Designing a Minibinder for a Streptomyces DUF7691 Protein

A tryptophan on one of the target's helices is the landmark of this site: prolines, a phenylalanine and several other side chains of the starting binder gather around its broad ring. The target is a DUF7691 domain-containing protein from an unclassified Streptomyces, and the binder is a helical minibinder of 87 residues. All structures and binding outcomes here are computed predictions, not measurements.

Target sequence: MSYALSPYLVDIDKARAAVGSGDDKLRRMIGGRFKQQMAHADAWFADELGQGAPSRYEALRAVVAGGPFDAAHAFQYGYAYQMICEFHGRWLFNNDFSPFRSGWLERVDEGLREVGVTAVAVTDFMYGSVPAPLPRPDMLPSYGEWTAEQCAEGLAQWEAAAPGKREGLDPEVLAAVESCVDWMRQARAREGHGVVAFGH

Starting binder sequence: MKSFEEALEILARHFPAPFMAVMSRGLNAYYKGRKLTKEDMNNIRRVIEENPDLFEDFKKLARKEIGISEEEIEEILLKLEDRVEDD

Predicted structure:
């Protein structure tokens, strides 16, 4: 089984504030921005829509309104929230996390610990809670966050670490660790920004 | 023609995440020189075969916004076949 992470640099508080905001102008702007993505999503999930799942736009409407939610189809609200994060933020390059197989995130976390970075873990992106009151998807998409504070601390840990620690890593793992460091560097460069990611 | 990172960003913005997880697997393997399992390659073929309208829109967007021709996409698919593991 192969997976991917879709990480975003985002003002996390701003993205969360959209949930339940009732901001119809925001909803329309997001709908316009992602019109083609939503049409493709509805085609991809046509069977689920036939079973009663909301369309992507219906899911976006529910997220912005704060409900009602159909918990049997929670996955669509997760993907709708991903669009909100993308709207308020920016997609981060994920080459070392697309694709990946079971065990890879744990290997990268071990690499982070080996070089002295403890403030963040890439497994955080598999086990986080979507913003309340969104129902949690049964399996996918997964969700997680690195706050601005975590990103700043993690980057400081990386910068303080002895260079020899990096040389001991498998090169593939080091490349992934360096991708994580780059994400944290971008978050530090923008006040109030962290990293959110969706697993699929 | 846009950079690989810019190309992935544009594609990821316009297509469903599960579709992009499969398509980006091939693109990432191609650009990083990674090998694919037979199952990975079979999944890529299956998704393309089962979703012809999505794949046609994928090719159109690649041509319009990124500058990748249909011939270049077909060349990538052929080269991915050479990267399939024998195991």
């Amino acid at each position: 089984m192969s997976y991917a992470l879709s990480p975003y640099l985002v003002d996390i508080d701003k993205a969360r504030a959209a949930v339940g905001s009732g901001d119809d102008k925001l909803r329309r702007m997001i709908g316009g921005r992602f019109k083609q993505q939503m049409a493709h999503a509805d085609a991809w999930f046509a069977d689920e829509l036939g079973q009663g799942a909301p369309s992507r736009y219906e899911a976006l409407r529910a997220v912005v309104a704060g409900g009602p939610f159909d918990a049997a189809h929670a996955f669509q609200y997760g993907y709708a929230y991903q669009m909100i994060c993308e709207f308020h933020g920016r997609w981060l390059f994920n080459n070392d996390f697309s694709p990946f197989r079971s065990g890879w995130l744990e290997r990268v976390d071990e690499g982070l610990r080996e070089v002295g970075v403890t403030a963040v873990a890439v497994t955080d992106f598999m086990y986080g809670s979507v913003p309340a009151p969104l129902p949690r998807p049964d399996m996918l998409p997964s969700y997680g966050e690195w706050t601005a504070e975590q990103c700043a601390e993690g980057l400081a840990q990386w910068e303080a670490a002895a260079p020899g620690k990096r040389e001991g890593l498998d090169p593939e793992v080091l490349a992934a660790v360096e991708s994580c460091v780059d994400w944290m560097r971008q978050a530090r460069a923008r006040e109030g920004h962290g990293v959110v990611a969706f697993g699929h | 023609m846009k950079s690989f990172e810019e190309a992935l960003e544009i594609l990821a913005r316009h297509f469903p995440a599960p579709f992009m997880a499969v398509m980006s697997r091939g693109l990432n393997a191609y650009y990083k020189g990674r090998k694919l399992t037979k199952e990975d390659m079979n999944n890529i073929r299956r998704v393309i075969e089962e979703n012809p309208d999505l794949f046609e829109d994928f090719k159109k967007l690649a041509r319009k916004e990124i500058g990748i021709s249909e011939e270049e996409i077909e060349e990538i698919l052929l080269k991915l076949e050479d990267r399939v593991e024998d195991d």

Each variant makes one replacement in the incumbent, the best design so far.

The binder's Arg25, in its second helix, rests against the target's Pro99. If we make Arg25Lys, does binding suffer?

Prediction: No, binding improves, and this variant becomes the incumbent. Lysine stays against Pro99 and adds a hydrogen bond to the target's Ser2, perhaps because its compact charged tip fits better there. Elsewhere, binder residues Ala21, Lys32 and Arg34 pick up the target's His200, Phe93 and Asn95, respectively, while the binder's Ala17 leaves His200 and its Thr37 and Asp40 lose their bonds to the target's Arg101.

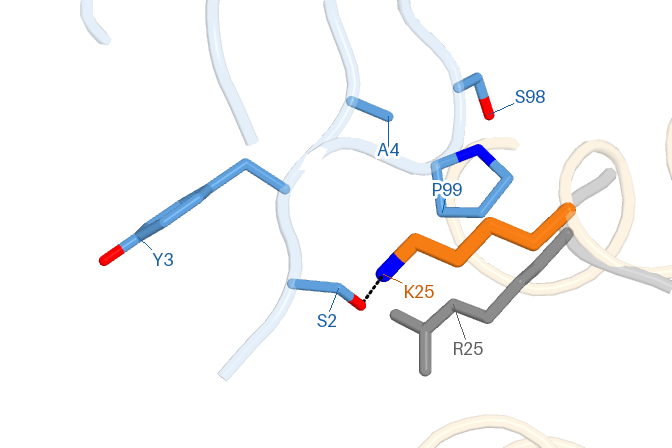
Arg25Lys, with the old side chain in gray, the new one in orange, and target residues including Ser2, Ser98 and Pro99 in blue. Dashes in these pictures mark polar contacts in a single prediction; the text follows the consensus of the predictions, so the two can differ.

Next door, the binder's Ser24 forms a hydrogen bond with the target's Ser98. What about Ser24Thr: good idea or bad idea for binding?

Prediction: Good idea; modelled affinity rises, and the replacement is carried forward. Threonine preserves the bond, the backbone of the binder's Lys25 now also bonds to Ser98, and the binder's Glu9 meets the target's Arg90. The added methyl group may help hold the hydroxyl in a useful orientation.

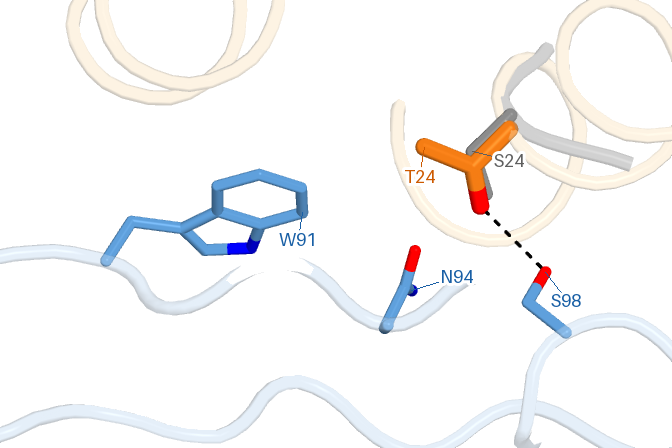
Ser24Thr beside the target's Trp91, Asn94 and Ser98.

Leu8, in the binder's first helix, lies against the target's Trp91 and Phe93. Is it correct to say that Leu8Met outperforms the incumbent?

Prediction: No, expected binding is on par, so leucine stays. Methionine touches Trp91 but not Phe93. One hydrophobic side chain seems to serve about as well as the other beside these rings.

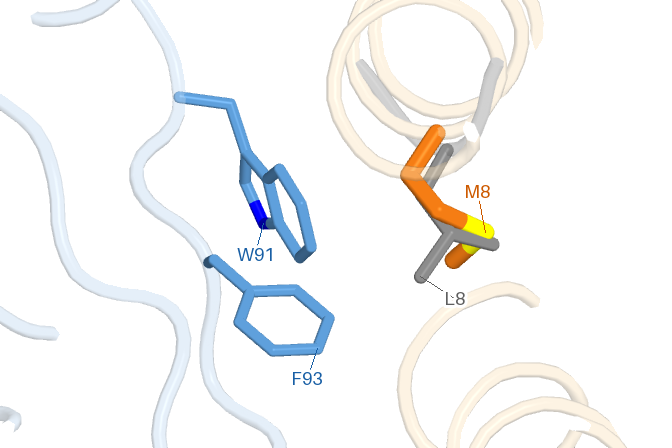
Leu8Met with the target's Trp91 and Phe93.

In the loop after that helix, the binder's Phe15 leans on the target's His40. Is Phe15Gly a weaker or stronger partner for the target?

Prediction: Much weaker, it appears, and the incumbent stands. No reliable bound arrangement emerges, so we cannot read new contacts. Glycine removes the ring and loosens the backbone, and either change could unsettle this loop.

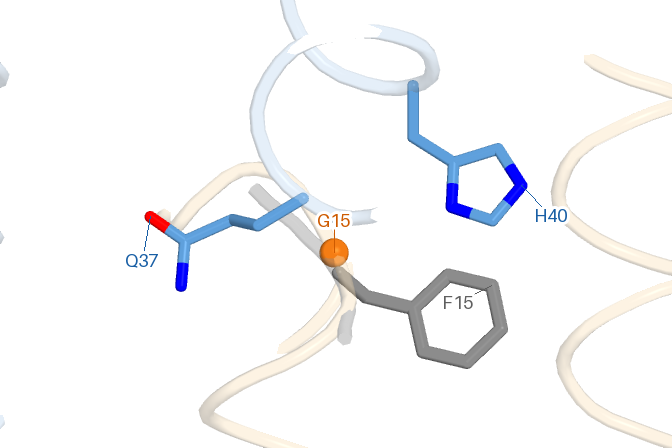
Phe15Gly, laid onto the incumbent's pose, with the target's Gln37 and His40.

Asp87, at the tip of the binder's tail, only grazes the target's Arg101. Would Asp87Tyr hurt binding?

Prediction: No, computed binding holds steady, and the incumbent is unchanged. Tyrosine finds no lasting partner on the target. This position probably lies too far to the edge for either a charge or a ring to matter much.

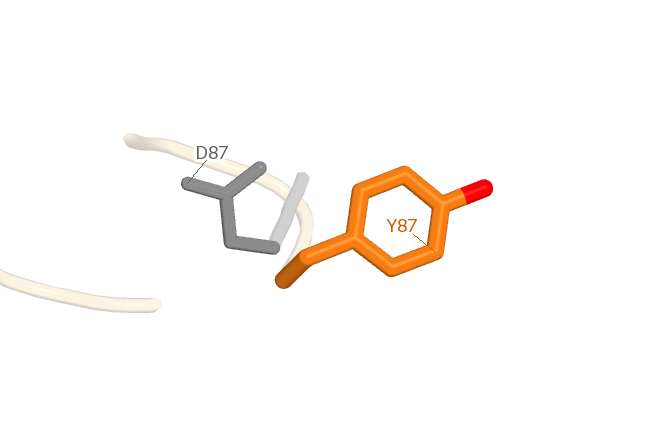
Asp87Tyr, with no target residue near enough to be drawn.

The binder's Asp40, in its third helix, is hydrogen-bonded to the target's Ser2. Is Asp40Asn a good idea or a bad one?

Prediction: A bad one; predicted binding drops sharply, and aspartate stays. Asparagine still bonds to Ser2, so that contact does not explain the loss. Farther off, the binder's Lys32 slips from the target's Phe93, and its Arg34 from the target's Asn95 and Asp96. The negative charge may help organize this positively charged part of the binder.

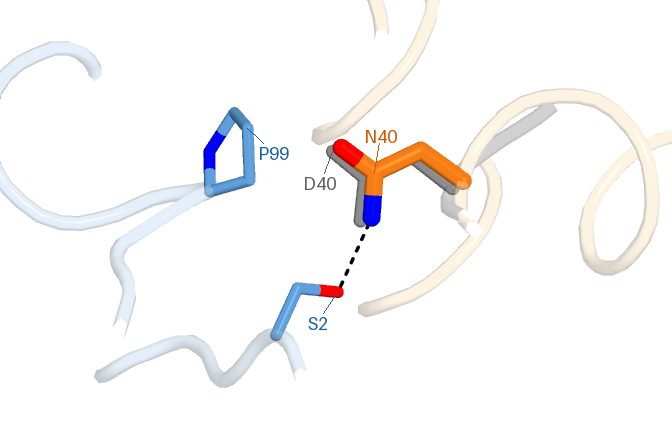
Asp40Asn near the target's Ser2 and Pro99.

Back in the second helix, the binder's Asn28 sits against a target loop, touching Asn95 and hydrogen-bonding to Asn94 and the backbone of Ser98. Can we say that Asn28Ala outperforms the incumbent?

Prediction: We cannot; it falls far short and is set aside. The modelling gives it no dependable placement on the target. A methyl side chain cannot make the amide's hydrogen bonds, which likely help fasten the helix to this loop.

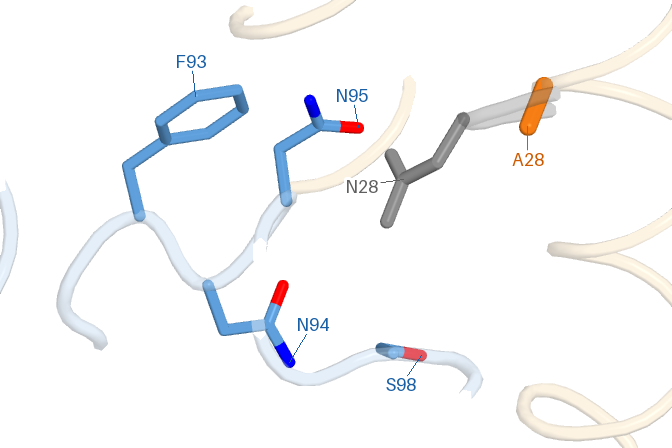
Asn28Ala with the target's Phe93, Asn94, Asn95 and Ser98.

Glu5, early in the binder's first helix, lies along the target's Phe93. Does Glu5Arg make a weaker or stronger partner?

Prediction: A far weaker one, so we keep glutamate. Arginine retains the Phe93 contact and even forms a salt bridge with the target's Asp182, but the backbone hydrogen bond between the binder's His14 and the target's Gln37 disappears. Reversing the charge may shift the helix at the expense of its other end. A new salt bridge does not guarantee a better interface.

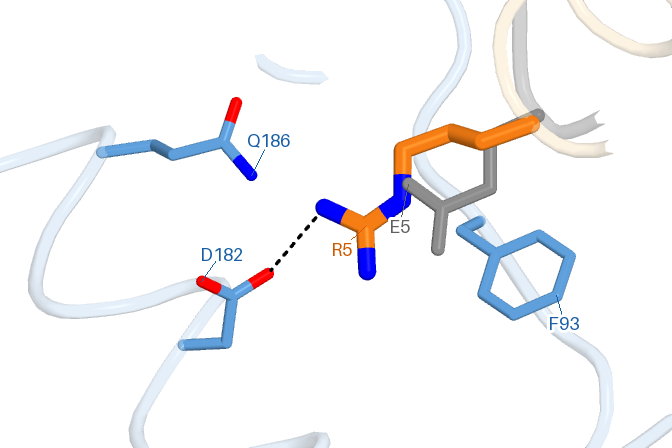
Glu5Arg with the target's Phe93, Asp182 and Gln186.

Return to the binder's Phe15, the loop residue resting on the target's His40. If we make Phe15Ile, does binding suffer?

Prediction: Yes, modelled binding weakens, and phenylalanine stays. Isoleucine loses His40 and merely brushes the target's Gln37. The binder's Arg13 also parts from the target's Phe34, and its His14 from the target's Gln36 and Gln37. Isoleucine costs less than glycine does, which suggests that bulk helps but a flat ring suits His40 better.

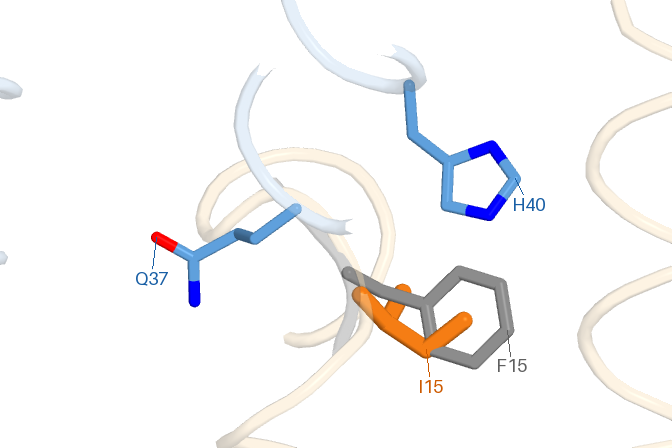
Phe15Ile beside the target's Gln37 and His40.

Consider again the binder's Asn28, with its bonds to the target's Asn94 and Ser98 and its contact with Asn95. Asn28Gln: good idea or bad idea?

Prediction: Bad idea; expected binding falls steeply, and the incumbent remains. Where this variant would sit is uncertain. Glutamine offers the same amide one carbon farther out, so together with alanine it suggests that the loop needs both the bonding group and a particular reach.

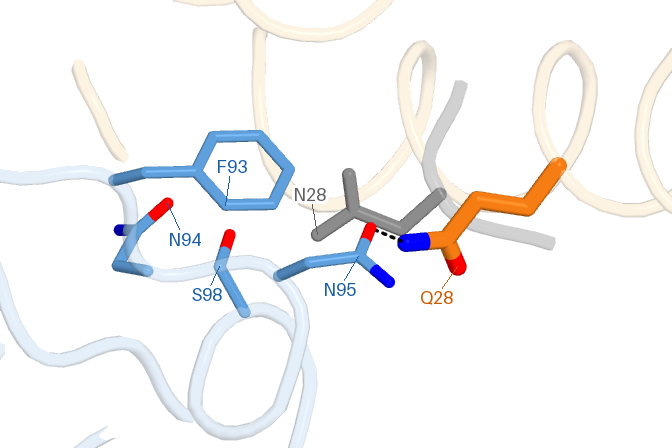
Asn28Gln with the target's Phe93, Asn94, Asn95 and Ser98.

Pro18, near the start of the binder's second helix, nestles among the target's Trp44, Phe45 and Tyr79. Is it fair to say that Pro18Met binds better than the incumbent?

Prediction: No, it underperforms, and proline is retained. Methionine keeps Trp44 and Tyr79 but trades Phe45 for the target's His200. The target's Gln37 gains a backbone bond from the binder's Phe15 and loses one from its Ala12, while the first helix gives up packing against the target's Arg90 and Phe34. Compact, rigid proline probably fits this aromatic cluster with less disturbance.

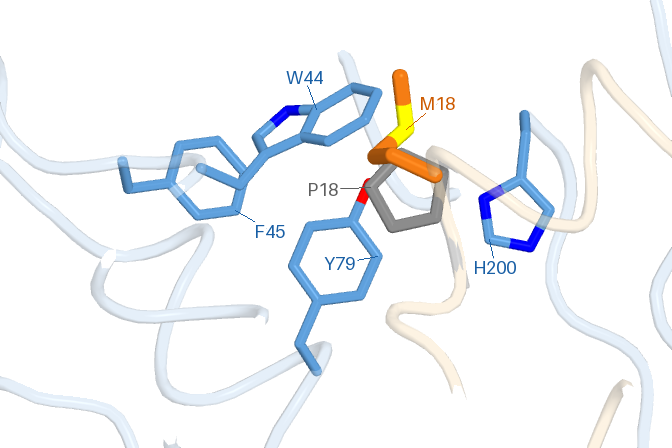
Pro18Met among the target's Trp44, Phe45, Tyr79 and His200.

A turn along that helix, the binder's Ala21 touches the target's His200. Is Ala21Leu a weaker or stronger partner?

Prediction: Weaker by a wide margin, it appears, so alanine stays. Despite its size, leucine makes only glancing contact with the target's Ala4 and His200. Backbone hydrogen bonds vanish from the binder's His14 to the target's Gln37 and His40, and from the binder's Lys25 to the target's Ser98. The larger side chain plausibly props the surfaces apart.

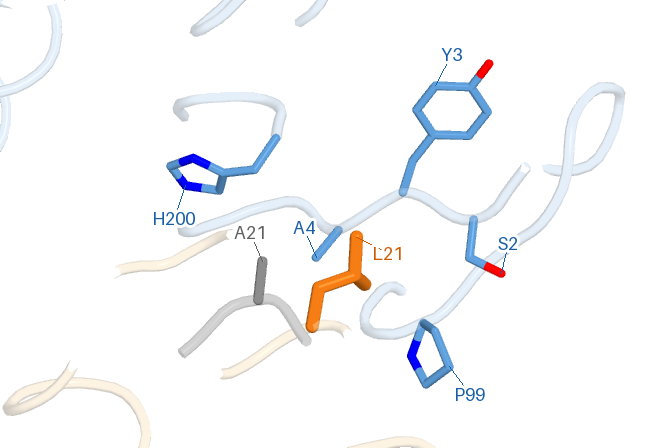
Ala21Leu with the target's Ser2, Tyr3, Ala4, Pro99 and His200.

The binder's Glu9, in the first helix, lies against the target's Arg90 and Trp91. Would binding suffer with Glu9Met?

Prediction: Yes, computed binding suffers greatly, and the replacement is dropped. There is no trustworthy model of the complex to inspect. Methionine has similar length but no charge, so the likely loss is glutamate's attraction to the positive Arg90.

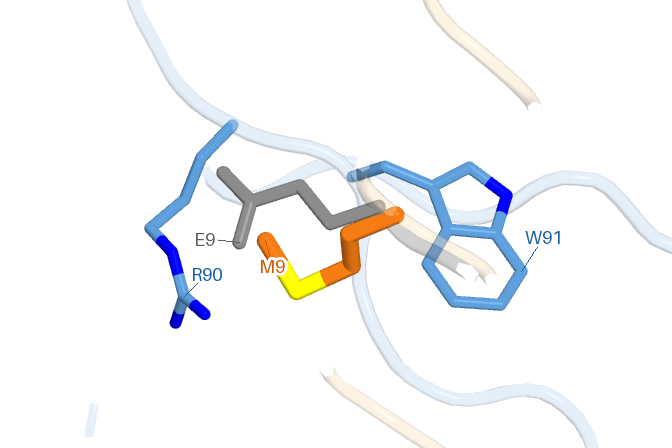
Glu9Met, laid onto the incumbent's pose, with the target's Arg90 and Trp91.

His14 ends the binder's first helix, touching the target's Gln36 while its backbone bonds to the target's Gln37 and His40. How about His14Phe: a good or bad idea for binding?

Prediction: A good idea; predicted affinity rises, and this variant becomes the incumbent. Phenylalanine keeps the Gln36 contact and the His40 bond, although the Gln37 bond goes. The contacts alone do not explain the gain. Perhaps a less polar ring is easier to shield from water against Gln36.

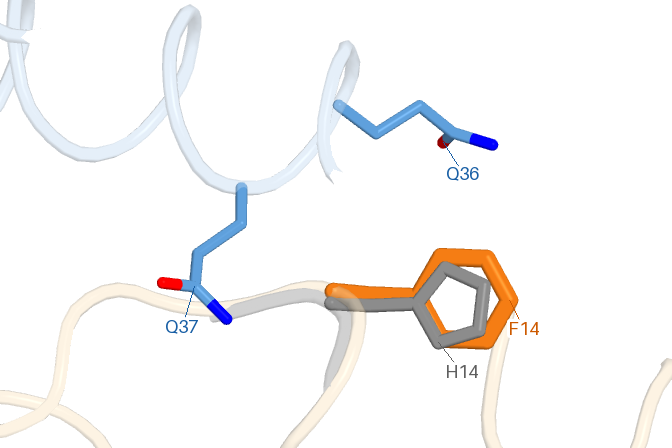
His14Phe beside the target's Gln36 and Gln37.

In the same helix, the binder's Ala12 touches the target's Trp91 and bonds through its backbone to the target's Gln37. Is it correct to say that Ala12Ser outperforms the incumbent?

Prediction: No, the two are about level, and alanine is kept. Serine preserves those contacts and adds a hydrogen bond to the target's Glu86. Meanwhile the binder's Arg13 and Leu36 lose the target's Phe34 and Pro99, respectively, which may cancel any benefit.

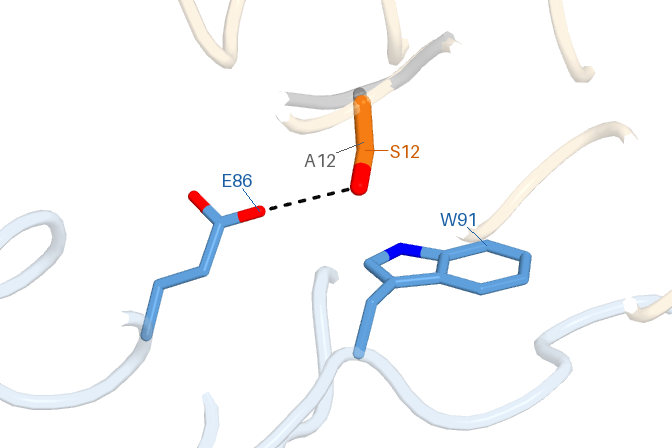
Ala12Ser with the target's Glu86 and Trp91.

The binder's Asn28 still bonds to the target's Asn94 and Ser98 and rests on Asn95. Is Asn28Asp a weaker or stronger partner?

Prediction: Far weaker, it seems, and asparagine stays. Aspartate loses the hydrogen bonds and scarcely reaches Asn95. The binder's Ala17 shifts from the target's Tyr79 to His200, and its Glu9 and Pro18 lose the target's Arg90 and Phe45, respectively. Aspartate matches asparagine in size but cannot donate a hydrogen bond from its side chain. With alanine and glutamine, this points to a need for a neutral donor of just this length.

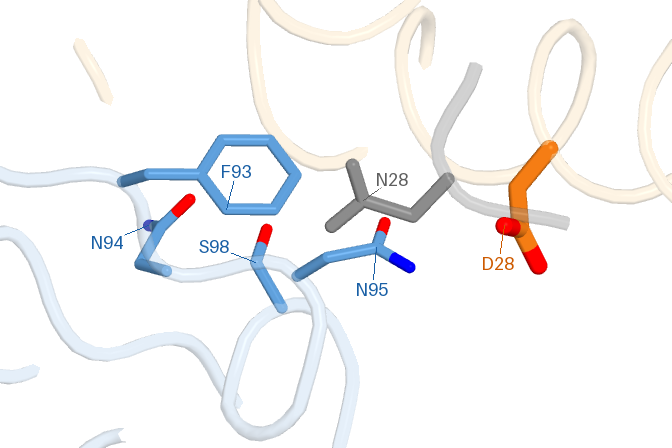
Asn28Asp with the target's Phe93, Asn94, Asn95 and Ser98.

The best design overall is His14Phe/Ser24Thr/Arg25Lys. It is predicted to bind far better than the starting design, and its interface is modelled with confidence.

Final binder sequence: MKSFEEALEILARFFPAPFMAVMTKGLNAYYKGRKLTKEDMNNIRRVIEENPDLFEDFKKLARKEIGISEEEIEEILLKLEDRVEDD

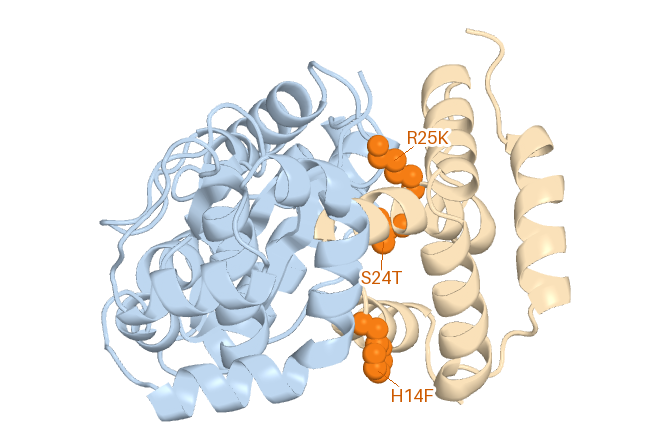
The whole final complex, with the target in pale blue, the binder in pale orange, and the side chains of His14Phe/Ser24Thr/Arg25Lys as orange spheres.

So what does this target want from a binder? Along its helical face, the predictions favor rings: binder Phe14 against target Gln36, binder Phe15 against target His40, and binder Pro18 among target Trp44, Phe45 and Tyr79. The binder's Pro16, Phe19, Val47, Asn51 and Leu54 also surround Trp44, though no variant tests them. Facing the target's His200, they favor a small residue, as in the binder's Ala21.

Along the target's loops, the predictions favor precisely placed polar groups. Binder position 28 needs asparagine for the target's Asn94 and Ser98, with Thr24 also bonding to Ser98 and Lys25 reaching the target's Ser2 and Pro99. Acidic side chains are preferred at binder positions 5, 9 and 40, and in the final model Glu9 forms a salt bridge with the target's Arg90. There is some freedom at binder positions 8, 12 and 87, which accept methionine, serine and tyrosine, respectively, without clear gain or loss.

The predictions argue against removing the ring at binder position 15, putting long or bulky side chains at 18 or 21, changing the amide or its reach at 28, neutralizing 9 or 40, and reversing the charge at 5. They also favor judging each replacement across the whole interface, because a bond gained in one place can come with contacts lost in another.